# Side-chain changes in a minibinder against a Clostridium methyltransferase

The target was methylated-DNA--protein-cysteine methyltransferase from Clostridium, and the binder was a three-helix protein of 69 residues.

Target sequence: MYYYDFLESPLGLVKITASESALVSLSLITQADIIATPNIITDLCKTQLNEYFMNQRREFTLPLELNGTKFQKSVWNELLKIPYGKTASYKDVAVSLGNPNASRAVGGAVNKNPLFIVVPCHRVIGSNGALVGFALGIDKKTYLLDIEKNHPGK

Starting binder sequence: MSEELKAAVFKEFRILDELALNELKKVKGKSKKERAEALKKLRRVVKARKKKFLEKIKDDPEAVRVFAN

Co-folded model of the target and the binder:
């Protein structure tokens, strides 16, 4: 059974999907498409996202349920290791997985990330620093990188 | 919103985070029914706490918007 809530954010309206005990999905939507049925996980997620957008949170402590292929989950778990205010290339992630030739497949998995911000796909960039492959658009990727760059210390 | 009020809002967020995370740890390994009952009760306590804090910050619309979002 899933629970739903919404958060107004600088990026737009965030739809939050949770199980009984874990965060399942974050997505940007234009308007609410379901009646909110919140639980403690959606409440916790809204609190932590509000802290993040107000530059008061650099790490998330939400329990996560990552649904995907074994390869996709391995990529998303590597993304979770990229610190706030830092970036990695698609090749860096592929190397960390033990497959330096998998950069394109890594890009596909990054694009399928179910939990933007919390699984920090915005921190993955092209080898030349190019902002490519962000499902939410380059302006939103730039926004997230800029807030993290401007608040580097804890 | 003042820096003092901002600090109060984020302190309250931190308290709410700790309440939720502590209860999630406590109910780990309990039956599905026991977890659901405990988390429902916690959510009622959290909502009551939020309502009380909203009354304290009601005169600053930005603080209310951030906290109640």

The site centred on the target's helical stretch from I40 to M54, flanked by strand residues L7 and E8 and loop residues including P38, N39, Q56, R57, T61 and P63. All structures and binding outcomes here are predictions, with no experimental measurements behind them. Each trial altered the best binder so far, called the reference, and was compared with it.

## Trial 1

The changes were L to M at position 24, A to R at 36, L to F at 42 and N to S at 69. Binder L24, in helix 1, had touched target S21, I41 and P63. In helix 2, A36 had grazed target E20 and L42 had met I40. The terminal N69 had touched target L7 and hydrogen-bonded to N50 and the E8 backbone.

Predicted binding was greatly reduced. No reliable placement emerged, leaving the cause unresolved.

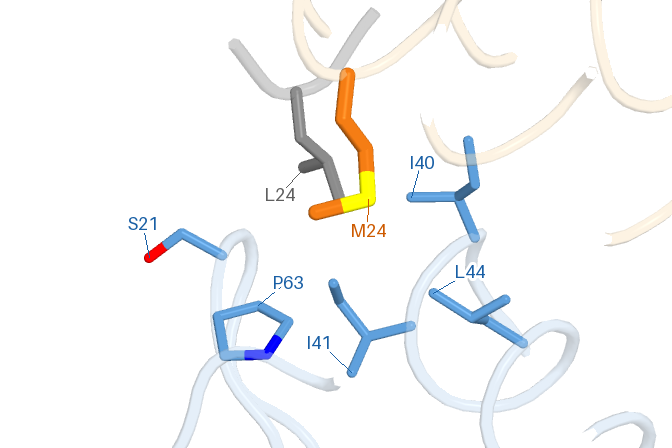
L to M at binder position 24 near target I41 and P63, with the old side chain gray, the new one orange and target residues blue. Throughout, dashed lines are the polar contacts of just the one model drawn; only those that persist from model to model count as bonds in the text.

## Trial 2

L to M at position 24 was paired with N to E at 69, replacing the residues that met target I41 and P63 and target E8 and N50, respectively.

By the model, this variant was far less likely to bind. M24 retained target I41 and P63, but E69 kept only a backbone hydrogen bond to N50, and helix 1 lost contact with L44. A carboxylate cannot donate hydrogen bonds as asparagine does, which may have loosened the terminus.

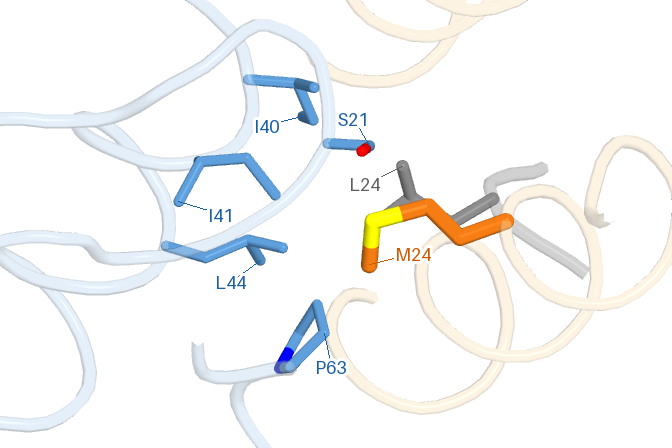
L to M at binder position 24, with target S21, I41 and P63.

## Trial 3

The changes were E to V at position 23, previously without a lasting target contact, and L to K at 42, which had rested on target I40.

Predicted binding improved, and this design became the reference. V23 brushed target I40, while K42 kept that contact, presumably through its hydrocarbon stem. Both changes raised the net charge, possibly suiting the nearby acidic target residues, but neither was tested alone.

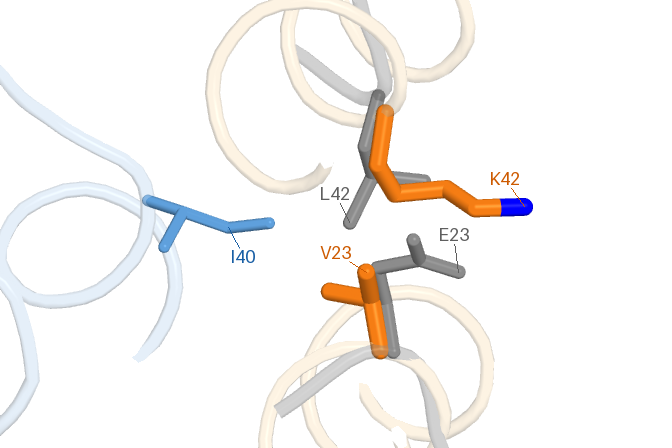
L to K at binder position 42 and E to V at 23, beside target I40.

## Trial 4

Helix 2 received R to H at position 35 and R to K at 43. R35 had formed a salt bridge with target E20; R43 had formed one with target D43 while lying against P38 and N39.

Predicted binding fell sharply, and the binder could not be placed with confidence. Histidine is shorter and mostly uncharged, and lysine lacks arginine's broad guanidinium group, so either bridge may have suffered.

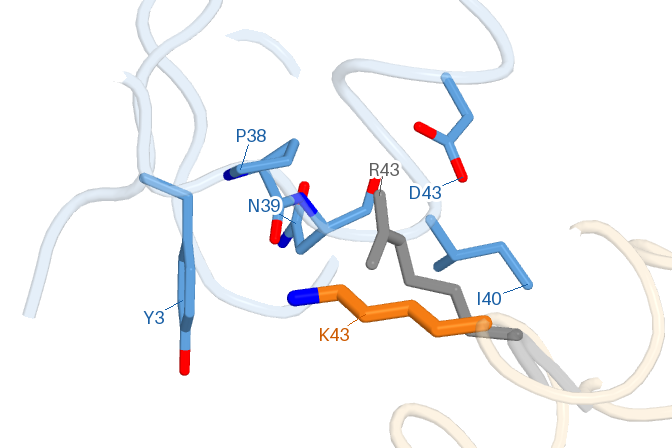
R to K at binder position 43, overlaid on the earlier design's pose near target P38, N39 and D43.

## Trial 5

This trial combined F to M at position 10 with N to K at 69. F10, in helix 1, had covered target E51, M54 and Q56, and N69 had hydrogen-bonded to target E8, K46 and N50.

The variant was much less likely to bind, by the model. M10 lost target E51, and K69 touched only L7. Lysine was probably too long to reproduce the terminal hydrogen bonds.

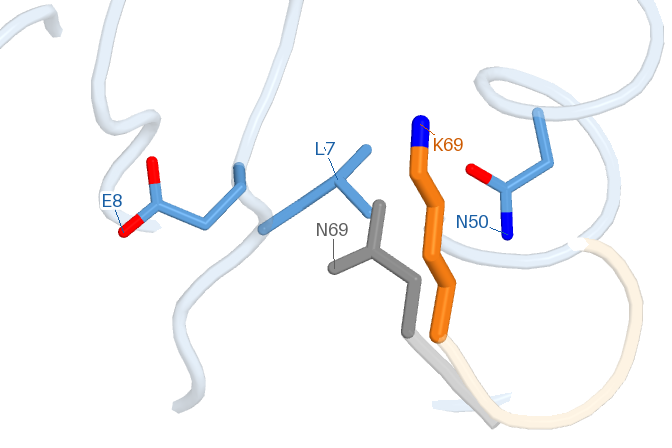
N to K at binder position 69, with target L7, E8 and N50.

## Trial 6

The changes were F to L at position 10, D to F at 17, L to S at 24 and N to D at 69. D17, midway along helix 1, had touched target L44 and paired with R57, close to the like-charged E51. F10, L24 and N69 had contacted target M54, I41 and E8, respectively, among others.

Predicted binding was severely reduced, with no dependable pose. Removing a salt bridge, a hydrophobic contact and an amide donor together offered several possible causes.

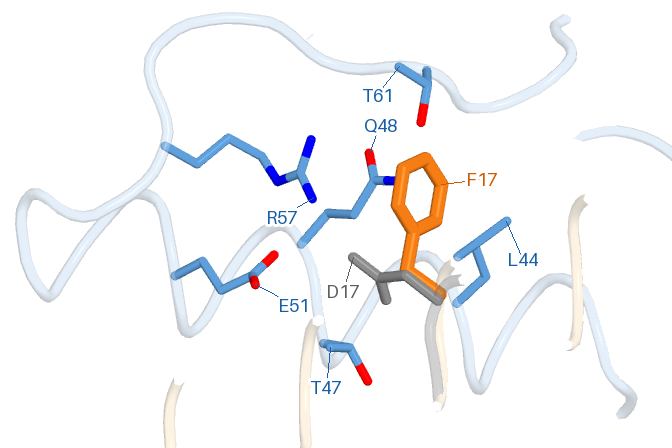
D to F at binder position 17, overlaid on the earlier design's pose near target L44, E51 and R57.

## Trial 7

Helix 1 received L to W at position 21 and L to F at 24. These leucines had lain against target L44 and against S21 and I41, respectively.

The model made binding far less likely and found no convincing arrangement. Two aromatic rings may have been too bulky for this patch.

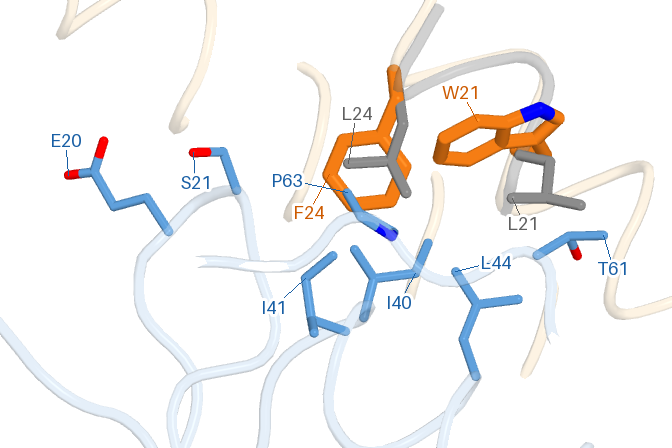
L to W at binder position 21 and L to F at 24, near target I41, L44 and P63.

## Trial 8

The changes were R to E at position 14, which had skimmed target E51 and Q56, and L to T at 39, which in this reference touched target E20.

A large reduction in predicted binding followed. T39 met target I40, and E14 remained at the edge of E51. Repulsion between the two glutamates was plausible, though the smaller, more polar threonine may also have contributed.

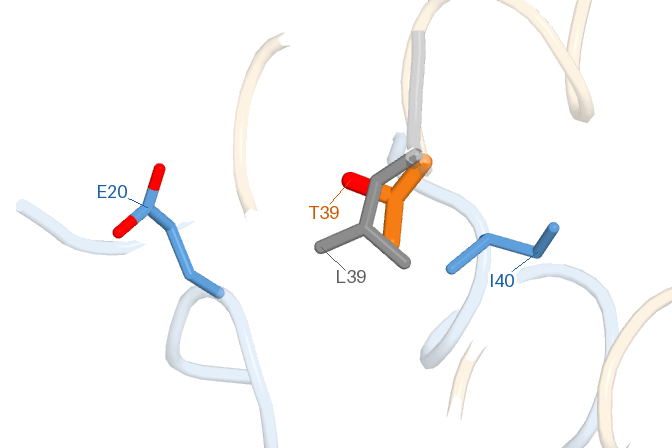
L to T at binder position 39, with target E20 and I40.

## Trial 9

A to M at position 20 accompanied K to L at 47. A20, in helix 1, had contacted target I40 and L44, whereas K47, in helix 2, had no persistent partner.

Predicted binding was improved, and both changes entered the reference. M20 reached target D43 as well as I40 and L44, L47 grazed D43, and binder D17 gained a hydrogen bond to target Q48. Methionine probably filled space left by alanine, although its effect was not isolated.

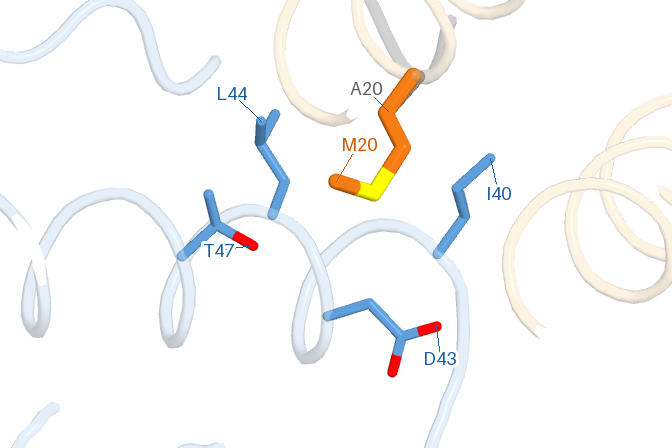
A to M at binder position 20, with target I40, D43, L44 and T47.

## Trial 10

The changes were M to L at position 20, which had spanned target I40, D43 and L44, and V to E at 66, in helix 3, which had rested on target M54.

Binding became much less likely in the model. L20 kept all three partners, but E66 made only glancing contact with target M54, and binder N69 lost its bond to target N50. A charge beside the nonpolar methionine seemed the likelier cause.

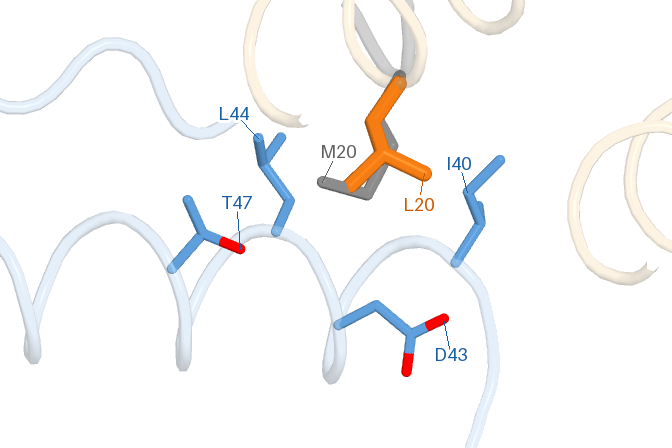
M to L at binder position 20, with target I40, D43 and L44.

## Trial 11

The changes were R to K at position 14, L to K at 21, L to F at 39 and N to F at 69. The old residues had, respectively, brushed target E51, touched L44 and T61, met I40, and bonded to E8 and N50.

Predicted binding dropped steeply. K14 still brushed target E51, K21 hydrogen-bonded to T61, and F39 added E20 and S21. F69 moved onto target K46, T47 and N50. These contacts perhaps failed to offset the lost terminal hydrogen bonds or the charge placed against target L44.

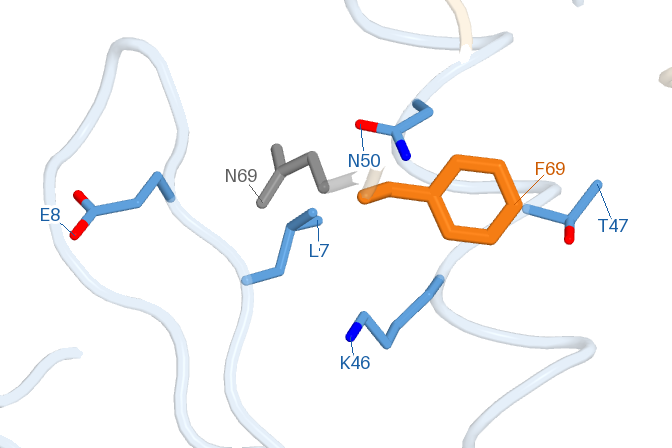
N to F at binder position 69, with target L7, E8, K46, T47 and N50.

## Trial 12

M to F at position 20 was combined with L to V at 39. Both old residues had touched target I40, and M20 had also reached D43 and L44.

Predicted binding was essentially unchanged, and the reference stood. Both replacements kept their partners, suggesting some latitude in hydrophobic shape around target I40.

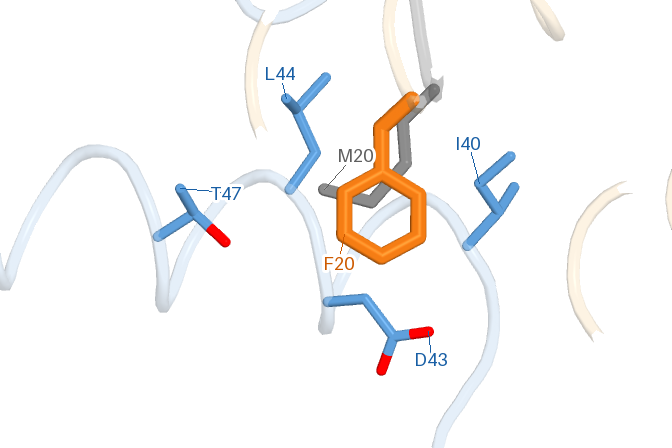
M to F at binder position 20, with target I40, D43 and L44.

## Trial 13

The changes were F to Y at position 10, which had contacted target M54 and Q56, and R to E at 43, the salt-bridge partner of target D43.

By the model, the binder was far less likely to bind. Y10 kept both contacts, whereas E43 exchanged the bridge and its other contacts for a hydrogen bond to the target I40 backbone. Charge reversal beside an aspartate was the more probable explanation.

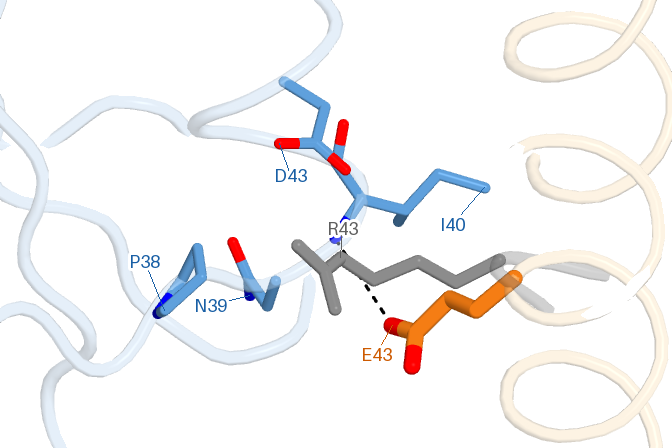
R to E at binder position 43, with target P38, N39, I40 and D43.

## Trial 14

The changes were F to W at position 10, F to L at 13, D to N at 17 and L to F at 39. F10 had touched target M54 and Q56, and F13 had covered T47, N50 and E51. D17 had engaged target L44, Q48 and R57, and L39 had met I40.

Predicted binding was strongly reduced. W10 and F39 gained partners, but L13 retained only target T47 and N17 only Q48. Losing the salt bridge and the reach of F13 may have outweighed the additions.

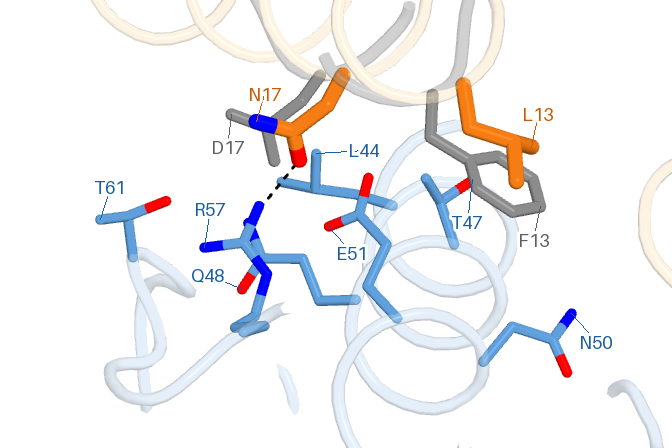
D to N at binder position 17 and F to L at 13, near target T47, Q48, E51 and R57.

## Trial 15

The changes were L to V at position 5, F to A at 10, V to I at 66 and A to G at 68. F10 and V66 had both touched target M54, and F10 also Q56; the other two had no stable contacts.

The model rated this design more likely to bind, making it the reference. A10 touched only target Q56, I66 grazed N50 and M54, and V5 and G68 remained free. Binder N69 also lost its bond to target N50. The contacts did not explain the gain, but the ring at position 10 was evidently dispensable here.

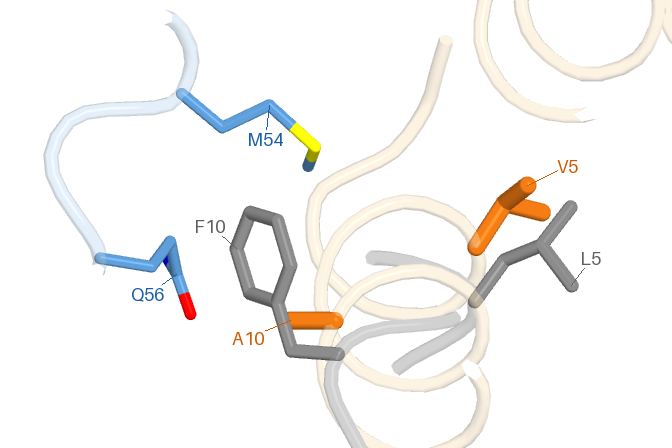
F to A at binder position 10 and L to V at 5, with target M54 and Q56.

## Trial 16

Helix 1 received A to V at position 10, beside target Q56, and F to M at 13, which now covered target T47, N50, E51 and M54.

Predicted binding stayed about level, so the reference was retained. Both residues preserved their contacts, suggesting that methionine could match the ring's reach.

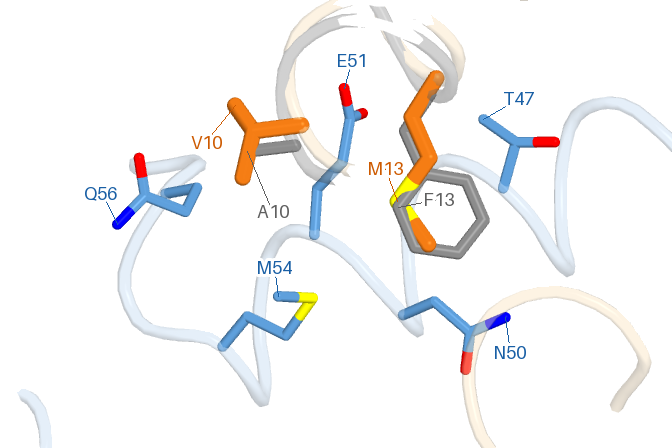
F to M at binder position 13 and A to V at 10, near target T47, N50, M54 and Q56.

## Trial 17

The changes were L to Q at position 24, which had lain against target I41 and P63, and L to F at 47, which had just reached target D43.

Predicted binding was heavily reduced, and no trustworthy pose remained. A polar amide probably suited the nonpolar patch poorly, though the added ring could also have interfered.

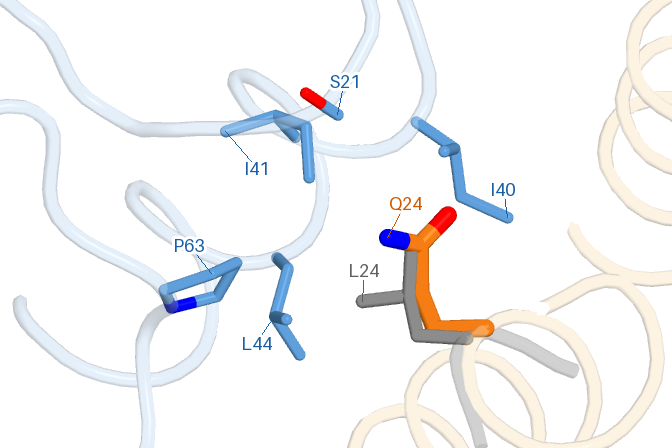
L to Q at binder position 24, with target S21, I41 and P63.

## What the predictions favor

The best design came from trial 15 and carried the changes from trials 3, 9 and 15. Its modelled interface was confident, and its predicted binding was greatly improved over the start.

Final binder sequence: MSEEVKAAVAKEFRILDELMLNVLKKVKGKSKKERAEALKKKRRVVLARKKKFLEKIKDDPEAVRIFGN

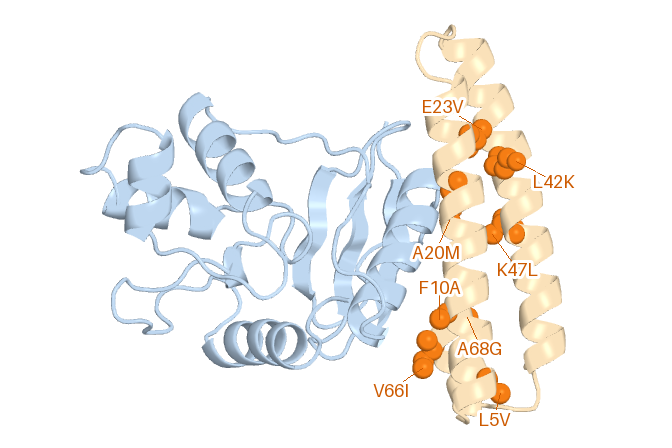
The final complex, with the target pale blue, the binder pale orange and side chains differing from the start as orange spheres.

Because changes always came in groups, individual preferences remain inferences. The predictions favored hydrophobic cover over target I40, I41, L44 and P63: M or F at binder position 20, L at 21 and 24, and L or V at 39. F or M at binder position 13 spanned target T47 to M54, while a small residue sufficed at 10 and V or I suited 66.

The favored polar contacts were binder D17 with target Q48 and R57, binder R43 with target D43, and binder N69 with the target E8 backbone. Every variant replacing binder D17, L21, L24, R43 or N69 had much lower predicted binding, even when the replacement was chemically similar. The predictions also argued against acidic residues at binder positions 14, 43 and 66, and against adding bulk at the expense of these anchoring contacts.